The target is the minor capsid protein.

Target sequence: MAGQLDTVLKNVAKQVVSQLGNALDSSIIYTRKGISSYDTDSGEYITIDTTYEIKVPIEFVQSSEESGFQENIARLYITPDLIGDSQPLLQDEITLTFSGSTRGAKITDIRTLKGAQEYLFRIDVIF

Starting binder: SSSSEEERREKREKIMKEFVEAPKVMEKIIKVEQSPESDREELKKLIKDFKEIIERLIKLIEN

Predicted complex (target, then binder):
């Protein structure tokens, strides 16, 4: 019983995020930084980053009532399959794409909706 | 035309407004389901609410 609900929630999140990302034409570049490893072919240490170019819903959030400050805050909704069935890390890098223009963003918060499996990551960024 | 662009913006806003409610309901479903004294009637209501949100979203996307 719990396994069936768990699977349904996971699958619905996957479908909805994909459909919304496409329908809203909202995309990001998600980068997982590699670690340094020795490459026997070159004889040098190298790092290989993993990038995911994905379409996901983006919620632009207004800053708090603190006067004098405007923070550019966005909330991203990402399912695990979109980032290689991995979990987001605070050091991961995100680039937001706006109608042919790009903005670097820094992850400030990660919230995971899960039961037995992870269904959805809610990632807050500043940009 | 500017009318067409305004229609697209209104559609995107409506879709996003509906969508942000879905994770909130999902979180409630998870909490109720994980409760030792799981309330079956509350769980049924939340699942119904979730399905209705998803149905409205699909309609908005298809139009």
């Amino acid at each position: 019983m719990a396994g069936q609900l768990d699977t349904v929630l996971k699958n619905v999140a996957k479908q909805v995020v994909s459909q919304l990302g496409n329908a809203l034409d909202s995309s990001i570049i998600y980068t997982r930084k590699g670690i340094s490893s020795y490459d026997t072919d070159s004889g040098e240490y190298i790092t290989i980053d993993t990038t995911y170019e994905i379409k996901v819903p983006i919620e632009f959030v207004q800053s708090s009532e603190e006067s004098g400050f405007q923070e550019n805050i966005a909330r991203l909704y990402i399912t695990p399959d979109l980032i290689g069935d991995s979990q987001p890390l605070l050091q991961d890098e995100i680039t937001l794409t706006f109608s042919g223009s790009t903005r670097g963003a820094k992850i400030t918060d990660i919230r995971t909706l899960k039961g037995a499996q992870e269904y959805l990551f809610r990632i807050d960024v500043i940009f | 035309s500017s009318s067409s662009e305004e229609e697209r913006r209104e559609k995107r806003e409506k879709i996003m407004k509906e969508f942000v409610e879905a994770p909130k309901v999902m979180e409630k479903i998870i909490k109720v389901e994980q409760s030792p004294e799981s309330d079956r009637e509350e769980l049924k209501k939340l699942i119904k609410d979730f399905k209705e949100i998803i149905e409205r979203l699909i309609k908005l996307i298809e139009n």

Every structure and binding outcome described here comes from computer prediction, not from measurement.

Problem: What does I29M/F50Y do, with one replacement in each of the binder's helices?

Solution: The pair is predicted to weaken binding. In the baseline, the best design so far, Ile29 grazes the target's Leu5 and Leu9, while Phe50 rests on its Leu9 and Val12. The variant has no reliable pose, and the two effects cannot be separated.

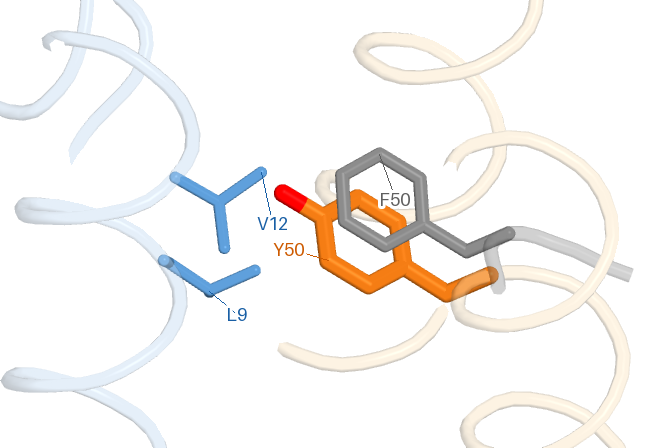
F50Y beside target Leu9 and Val12, with the old side chain gray, the new one orange and target residues blue. Here and below, any dashes link polar atoms that lie close in one sampled model; the text follows the consensus of the predictions, so the two can differ.

Problem: How does I30Y, in the first helix, fare?

Solution: Computed binding goes down. Ile30 fits against the target's Leu113, Lys114 and Tyr119. The variant cannot be placed with confidence, but an aromatic ring may be too bulky here.

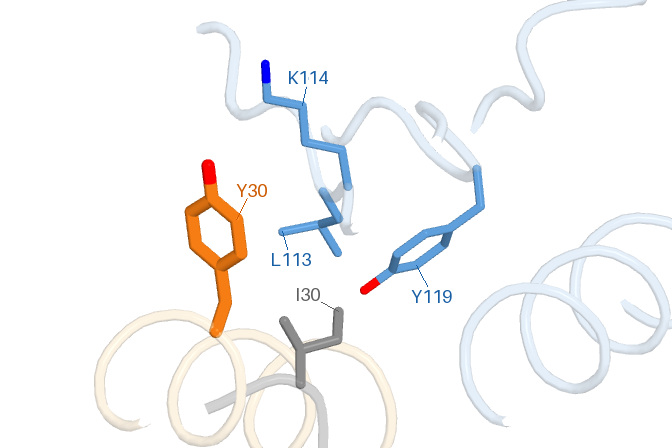
I30Y with target Leu113, Lys114 and Tyr119.

Problem: What comes of I15V/L57Y, spanning both helices?

Solution: Predicted binding falls sharply. Ile15 lies on the target's Leu20 and Leu24, and Leu57 brushes its Val16 and Leu20. No dependable pose emerges. Shortening one side chain or enlarging the other could disturb this hydrophobic patch.

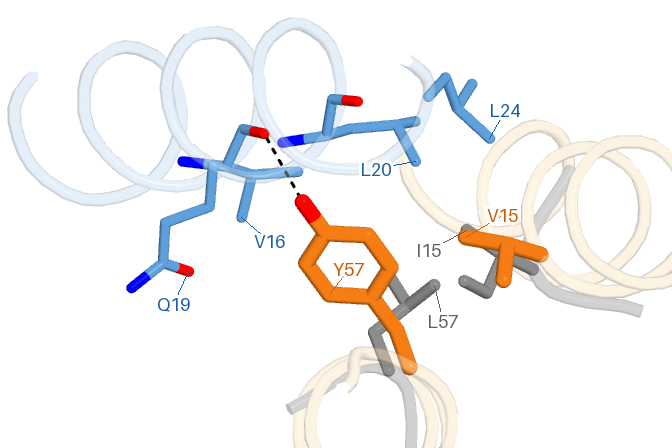
I15V/L57Y with target Val16, Gln19, Leu20 and Leu24.

Problem: Does I29V, trimming a carbon from the first helix, matter?

Solution: It is predicted to weaken binding greatly, and the pose becomes uncertain. Ile29's faint contact with the target's Leu5 and Leu9 hardly explains so large a loss. The baseline stands.

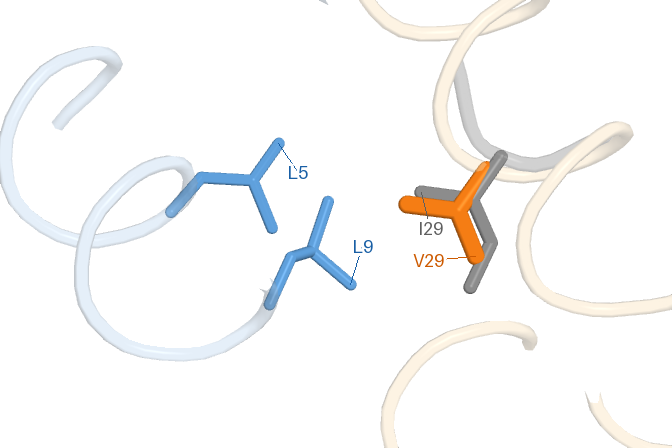
I29V with target Leu5 and Leu9.

Problem: What about I61V, near the end of the second helix?

Solution: Computed binding drops. Ile61 covers the target's Leu20 and Ala23. Valine may be too short to do so, though there is no trustworthy pose to check.

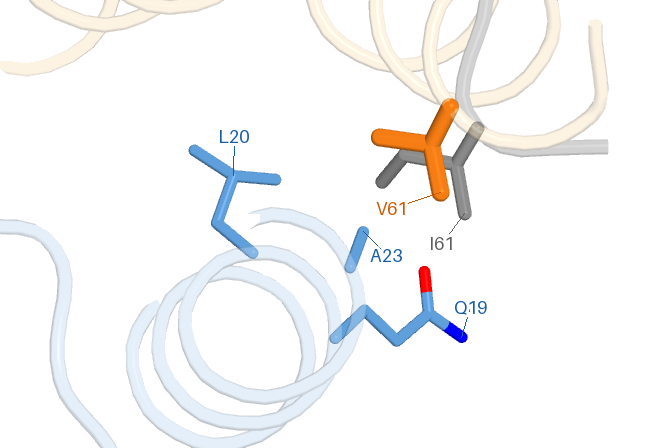
I61V with target Gln19, Leu20 and Ala23.

Problem: What happens with M26W, in the first helix?

Solution: The replacement is predicted to weaken binding severely. Met26 nestles among the target's Leu9, Leu113 and Tyr119. The variant's placement is uncertain, and rigid tryptophan probably cannot fit where flexible methionine does.

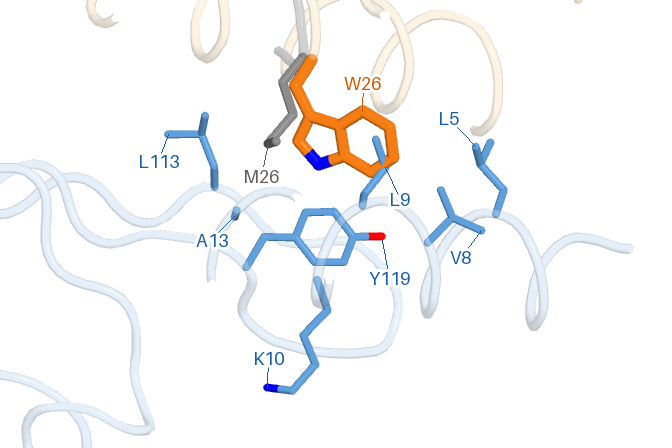
M26W laid onto the baseline's pose, with target Leu5, Val8, Leu9, Lys10, Ala13, Leu113 and Tyr119.

Problem: How does F50Y behave alone?

Solution: Computed binding goes far down, without a credible pose. Tyrosine adds a hydroxyl to the ring that meets the target's Leu9 and Val12, and these side chains offer it no hydrogen bond. Burying that polar group is a plausible cost.

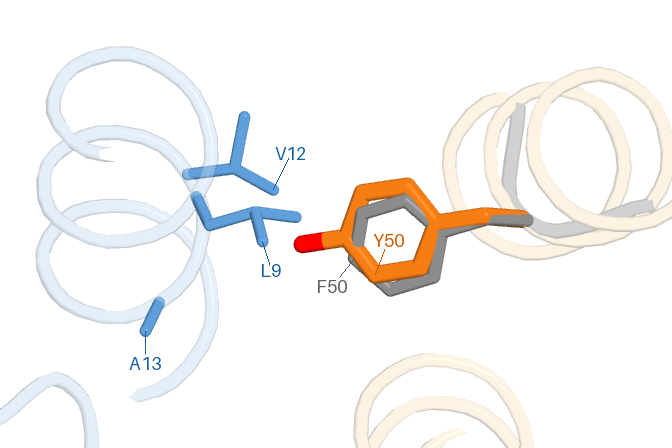
F50Y laid onto the baseline's pose, with target Leu9, Val12 and Ala13.

Problem: What does M26I/E33A do to the first helix's binding?

Solution: A steep decline is predicted, and the pose is unresolved. Branched isoleucine may not reach the target's Leu9, Leu113 and Tyr119 as Met26 does, and alanine may miss its Leu5, which Glu33 touches. Either could be responsible.

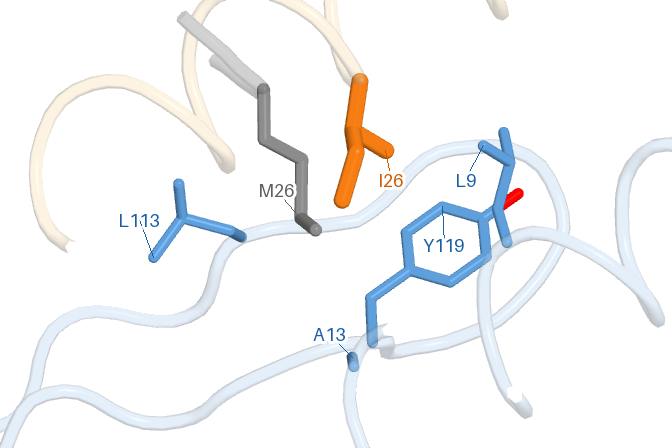
M26I with target Leu9, Ala13, Leu113 and Tyr119.

Problem: What follows from A22I, midway along the first helix?

Solution: It is predicted to strengthen binding. Ala22 has no lasting target contact, whereas isoleucine reaches the target's Val16, probably filling spare hydrophobic space. The binder's Glu27 also settles against target Leu113. A22I joins the baseline.

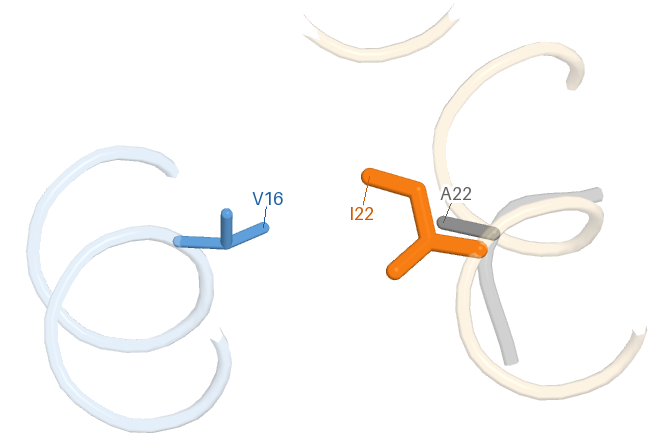
A22I with target Val16.

Problem: How does E42L/I47L, in the second helix, compare?

Solution: Computed binding stays about level. Position 42 makes no stable target contact with either side chain, and Leu47 adds only a glancing touch on the target's Leu5. The pair is not kept.

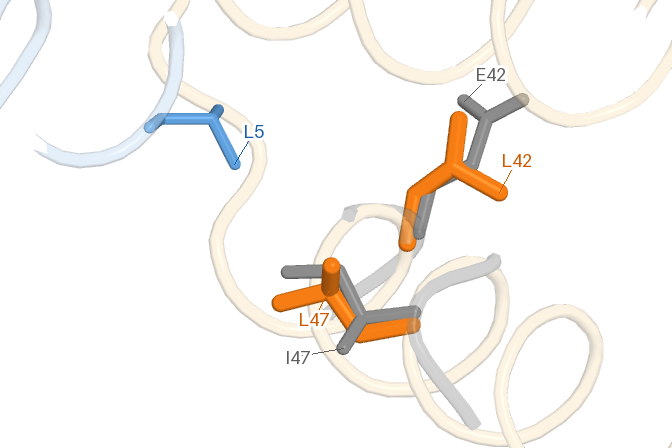
E42L/I47L with target Leu5.

Problem: What is the effect of R40M, early in the second helix?

Solution: Predicted binding goes down. Neither side chain holds a contact with the target, yet the binder's Val20 loses its contact with target Glu59. Any effect is presumably indirect.

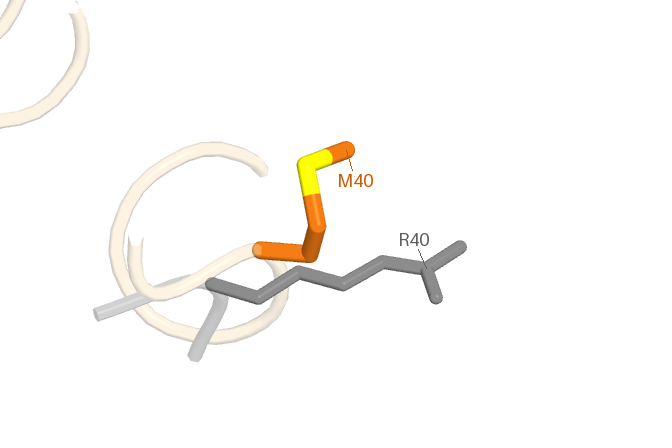
R40M, with no target residue close enough to draw.

Problem: What does E33L do, late in the first helix?

Solution: It is predicted to weaken binding substantially. In this baseline, Glu33 lies against the target's Met1 and Leu5. Leucine might seem suited to such hydrophobic neighbors, but it yields no reliable pose.

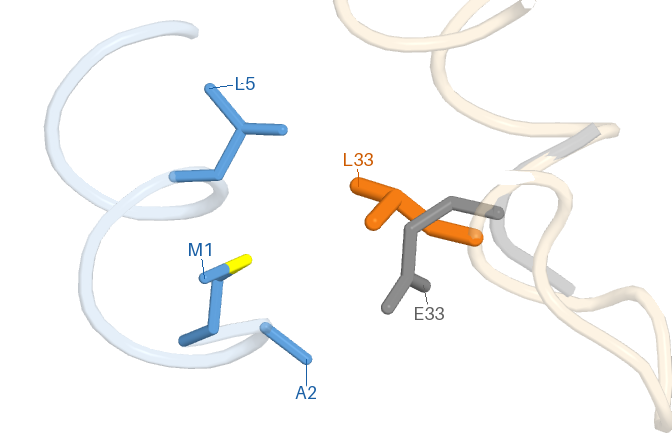
E33L with target Met1, Ala2 and Leu5.

Problem: And E33M at the same position?

Solution: Computed binding falls a long way. Met33 meets the target's Ala2 and Leu5 instead of Met1 and Leu5. The binder's Leu43 and Ile47 also gain contact with Leu5, and its Ile30 with target Lys114. These contacts do not explain the loss, but they show that added packing need not improve the prediction.

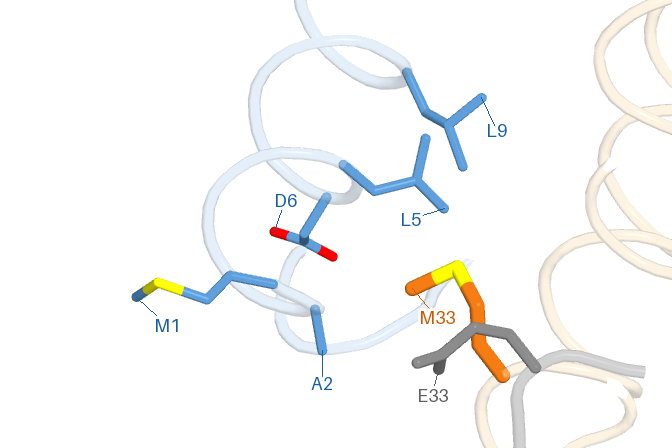
E33M with target Met1, Ala2, Leu5, Asp6 and Leu9.

Problem: Where does M16Y/E33D, both in the first helix, lead?

Solution: To much weaker predicted binding and an uncertain pose. Met16 lies across the target's Leu24, Pro57 and Glu59, where a ring may fit poorly. Aspartate keeps Glu33's charge but shortens its reach toward target Met1 and Leu5. Neither replacement is isolated.

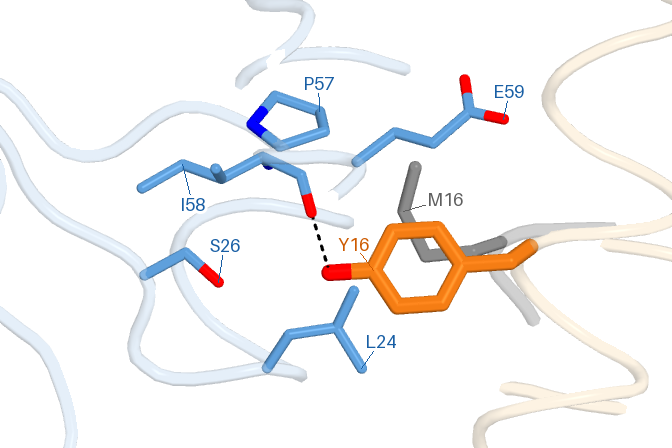
M16Y with target Leu24, Ser26, Pro57, Ile58 and Glu59.

Problem: How does Q34K, at the end of the first helix, perform?

Solution: It is predicted to weaken binding. Gln34 skims the target's Gly115, while lysine skims its Lys114. Bringing positive charges together may be the cost.

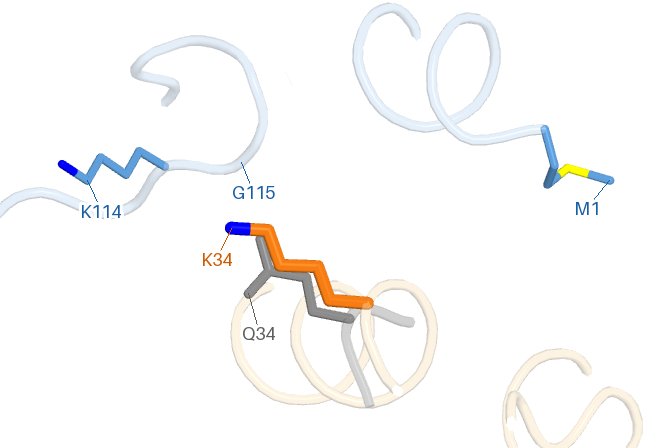
Q34K with target Met1, Lys114 and Gly115.

Problem: What does P23V/I30V, within the first helix, bring?

Solution: Computed binding goes up, and both replacements enter the baseline. Val23 keeps proline's contacts with the target's Tyr77 and Leu120. Val30 retains target Leu113 and Tyr119 but lets go of Met1 and Leu9. The binder's Phe19 gains target Val17, while its Val20, Ile22 and Ile61 lose target Glu59, Val16 and Leu20, respectively. Removing proline may regularize the helix, or the smaller Val30 may sit more easily, but neither can be credited alone.

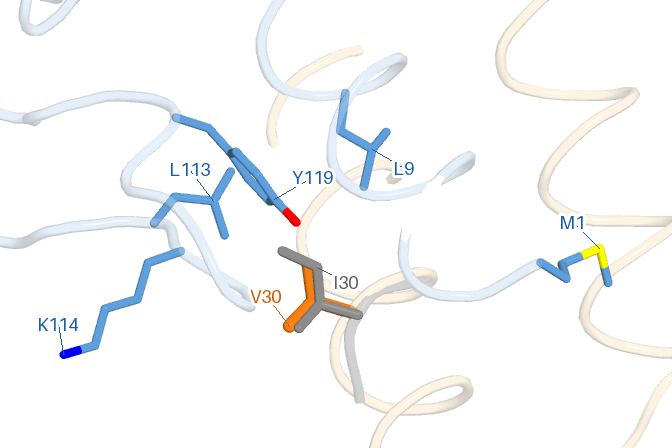
I30V with target Met1, Leu9, Leu113, Lys114 and Tyr119.

Problem: What changes with V20L, in the first helix?

Solution: Predicted binding is essentially unchanged. Leucine presses on the target's Glu59 and Tyr77, which valine only brushes. The binder's Met16 trades target Leu24 for Tyr77, and its Ile29 and Ile54 gain target Leu9 and Val12. The extra packing brings no clear benefit, so Val20 stays.

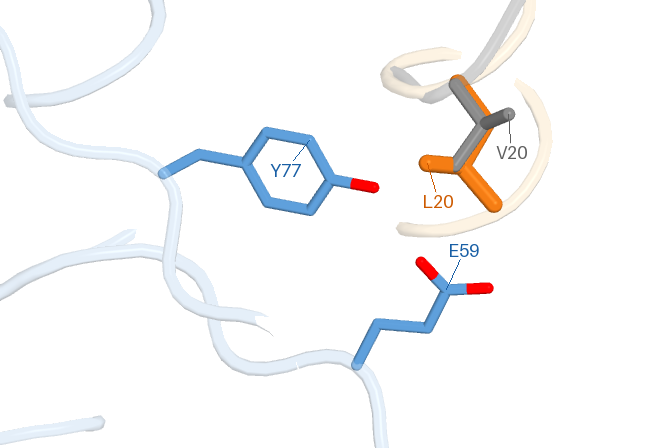
V20L with target Glu59 and Tyr77.

Problem: What does I15M do in the first helix?

Solution: It is predicted to strengthen binding greatly and is carried forward. Ile15 touches the target's Leu20 and Leu24, but methionine keeps only Leu20. In the second helix, Ile54 gains target Val12 and Ile61 gains Gln19 and Leu20, while Leu57 loses Leu20. The flexible, unbranched side chain may let that helix seat better.

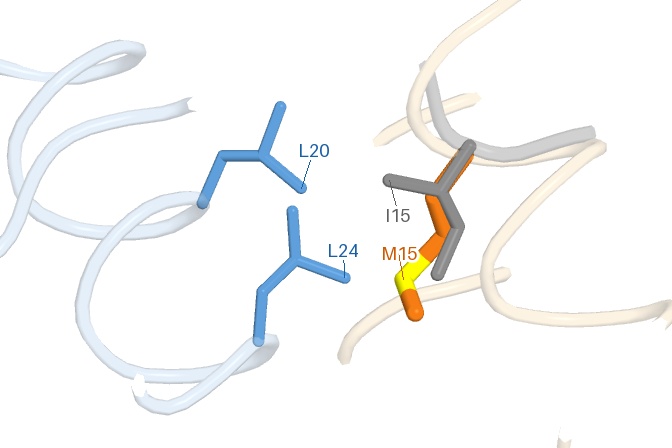
I15M with target Leu20 and Leu24.

The best design overall carries I15M/A22I/P23V/I30V. It has a confidently modelled interface and far stronger predicted binding than the start.

Final binder: SSSSEEERREKREKMMKEFVEIVKVMEKIVKVEQSPESDREELKKLIKDFKEIIERLIKLIEN

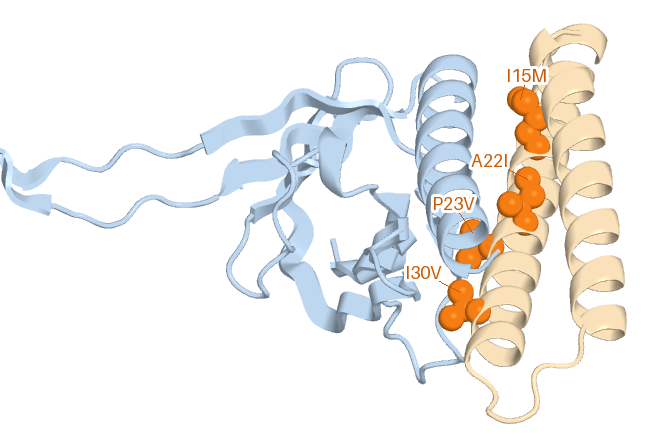
The final complex, with the target pale blue, the binder pale orange and side chains that differ from the start as orange spheres.

The predictions favor a largely hydrophobic binding face with closely fitted side chains. On the binder's first helix, Met15 covers target Leu20, Met16 spans Leu24 and Pro57 through Glu59, and Phe19's ring meets Val16, Val17, Leu20, Pro57 and Tyr77. The binder's Arg12 adds a hydrogen bond to the backbone of target Leu24. Farther along, compact Val23 sits on target Tyr77 and Leu120, while flexible Met26 and small Val30 share target Leu113 and Tyr119. Isoleucine is preferred to alanine at binder position 22, although its direct contact does not persist.

On the second helix, the predictions favor nonpolar Leu43, Phe50, Ile54 and Ile61, which follow the target's helical surface from Leu5 to Ala23. They also favor keeping the binder's Glu33 and Arg40, for reasons the contacts leave unclear. They disfavor large aromatics at binder positions 26 and 30, a hydroxyl on the ring at 50, shortening to valine at 29 or 61, and lysine at 34, next to the target's Lys114.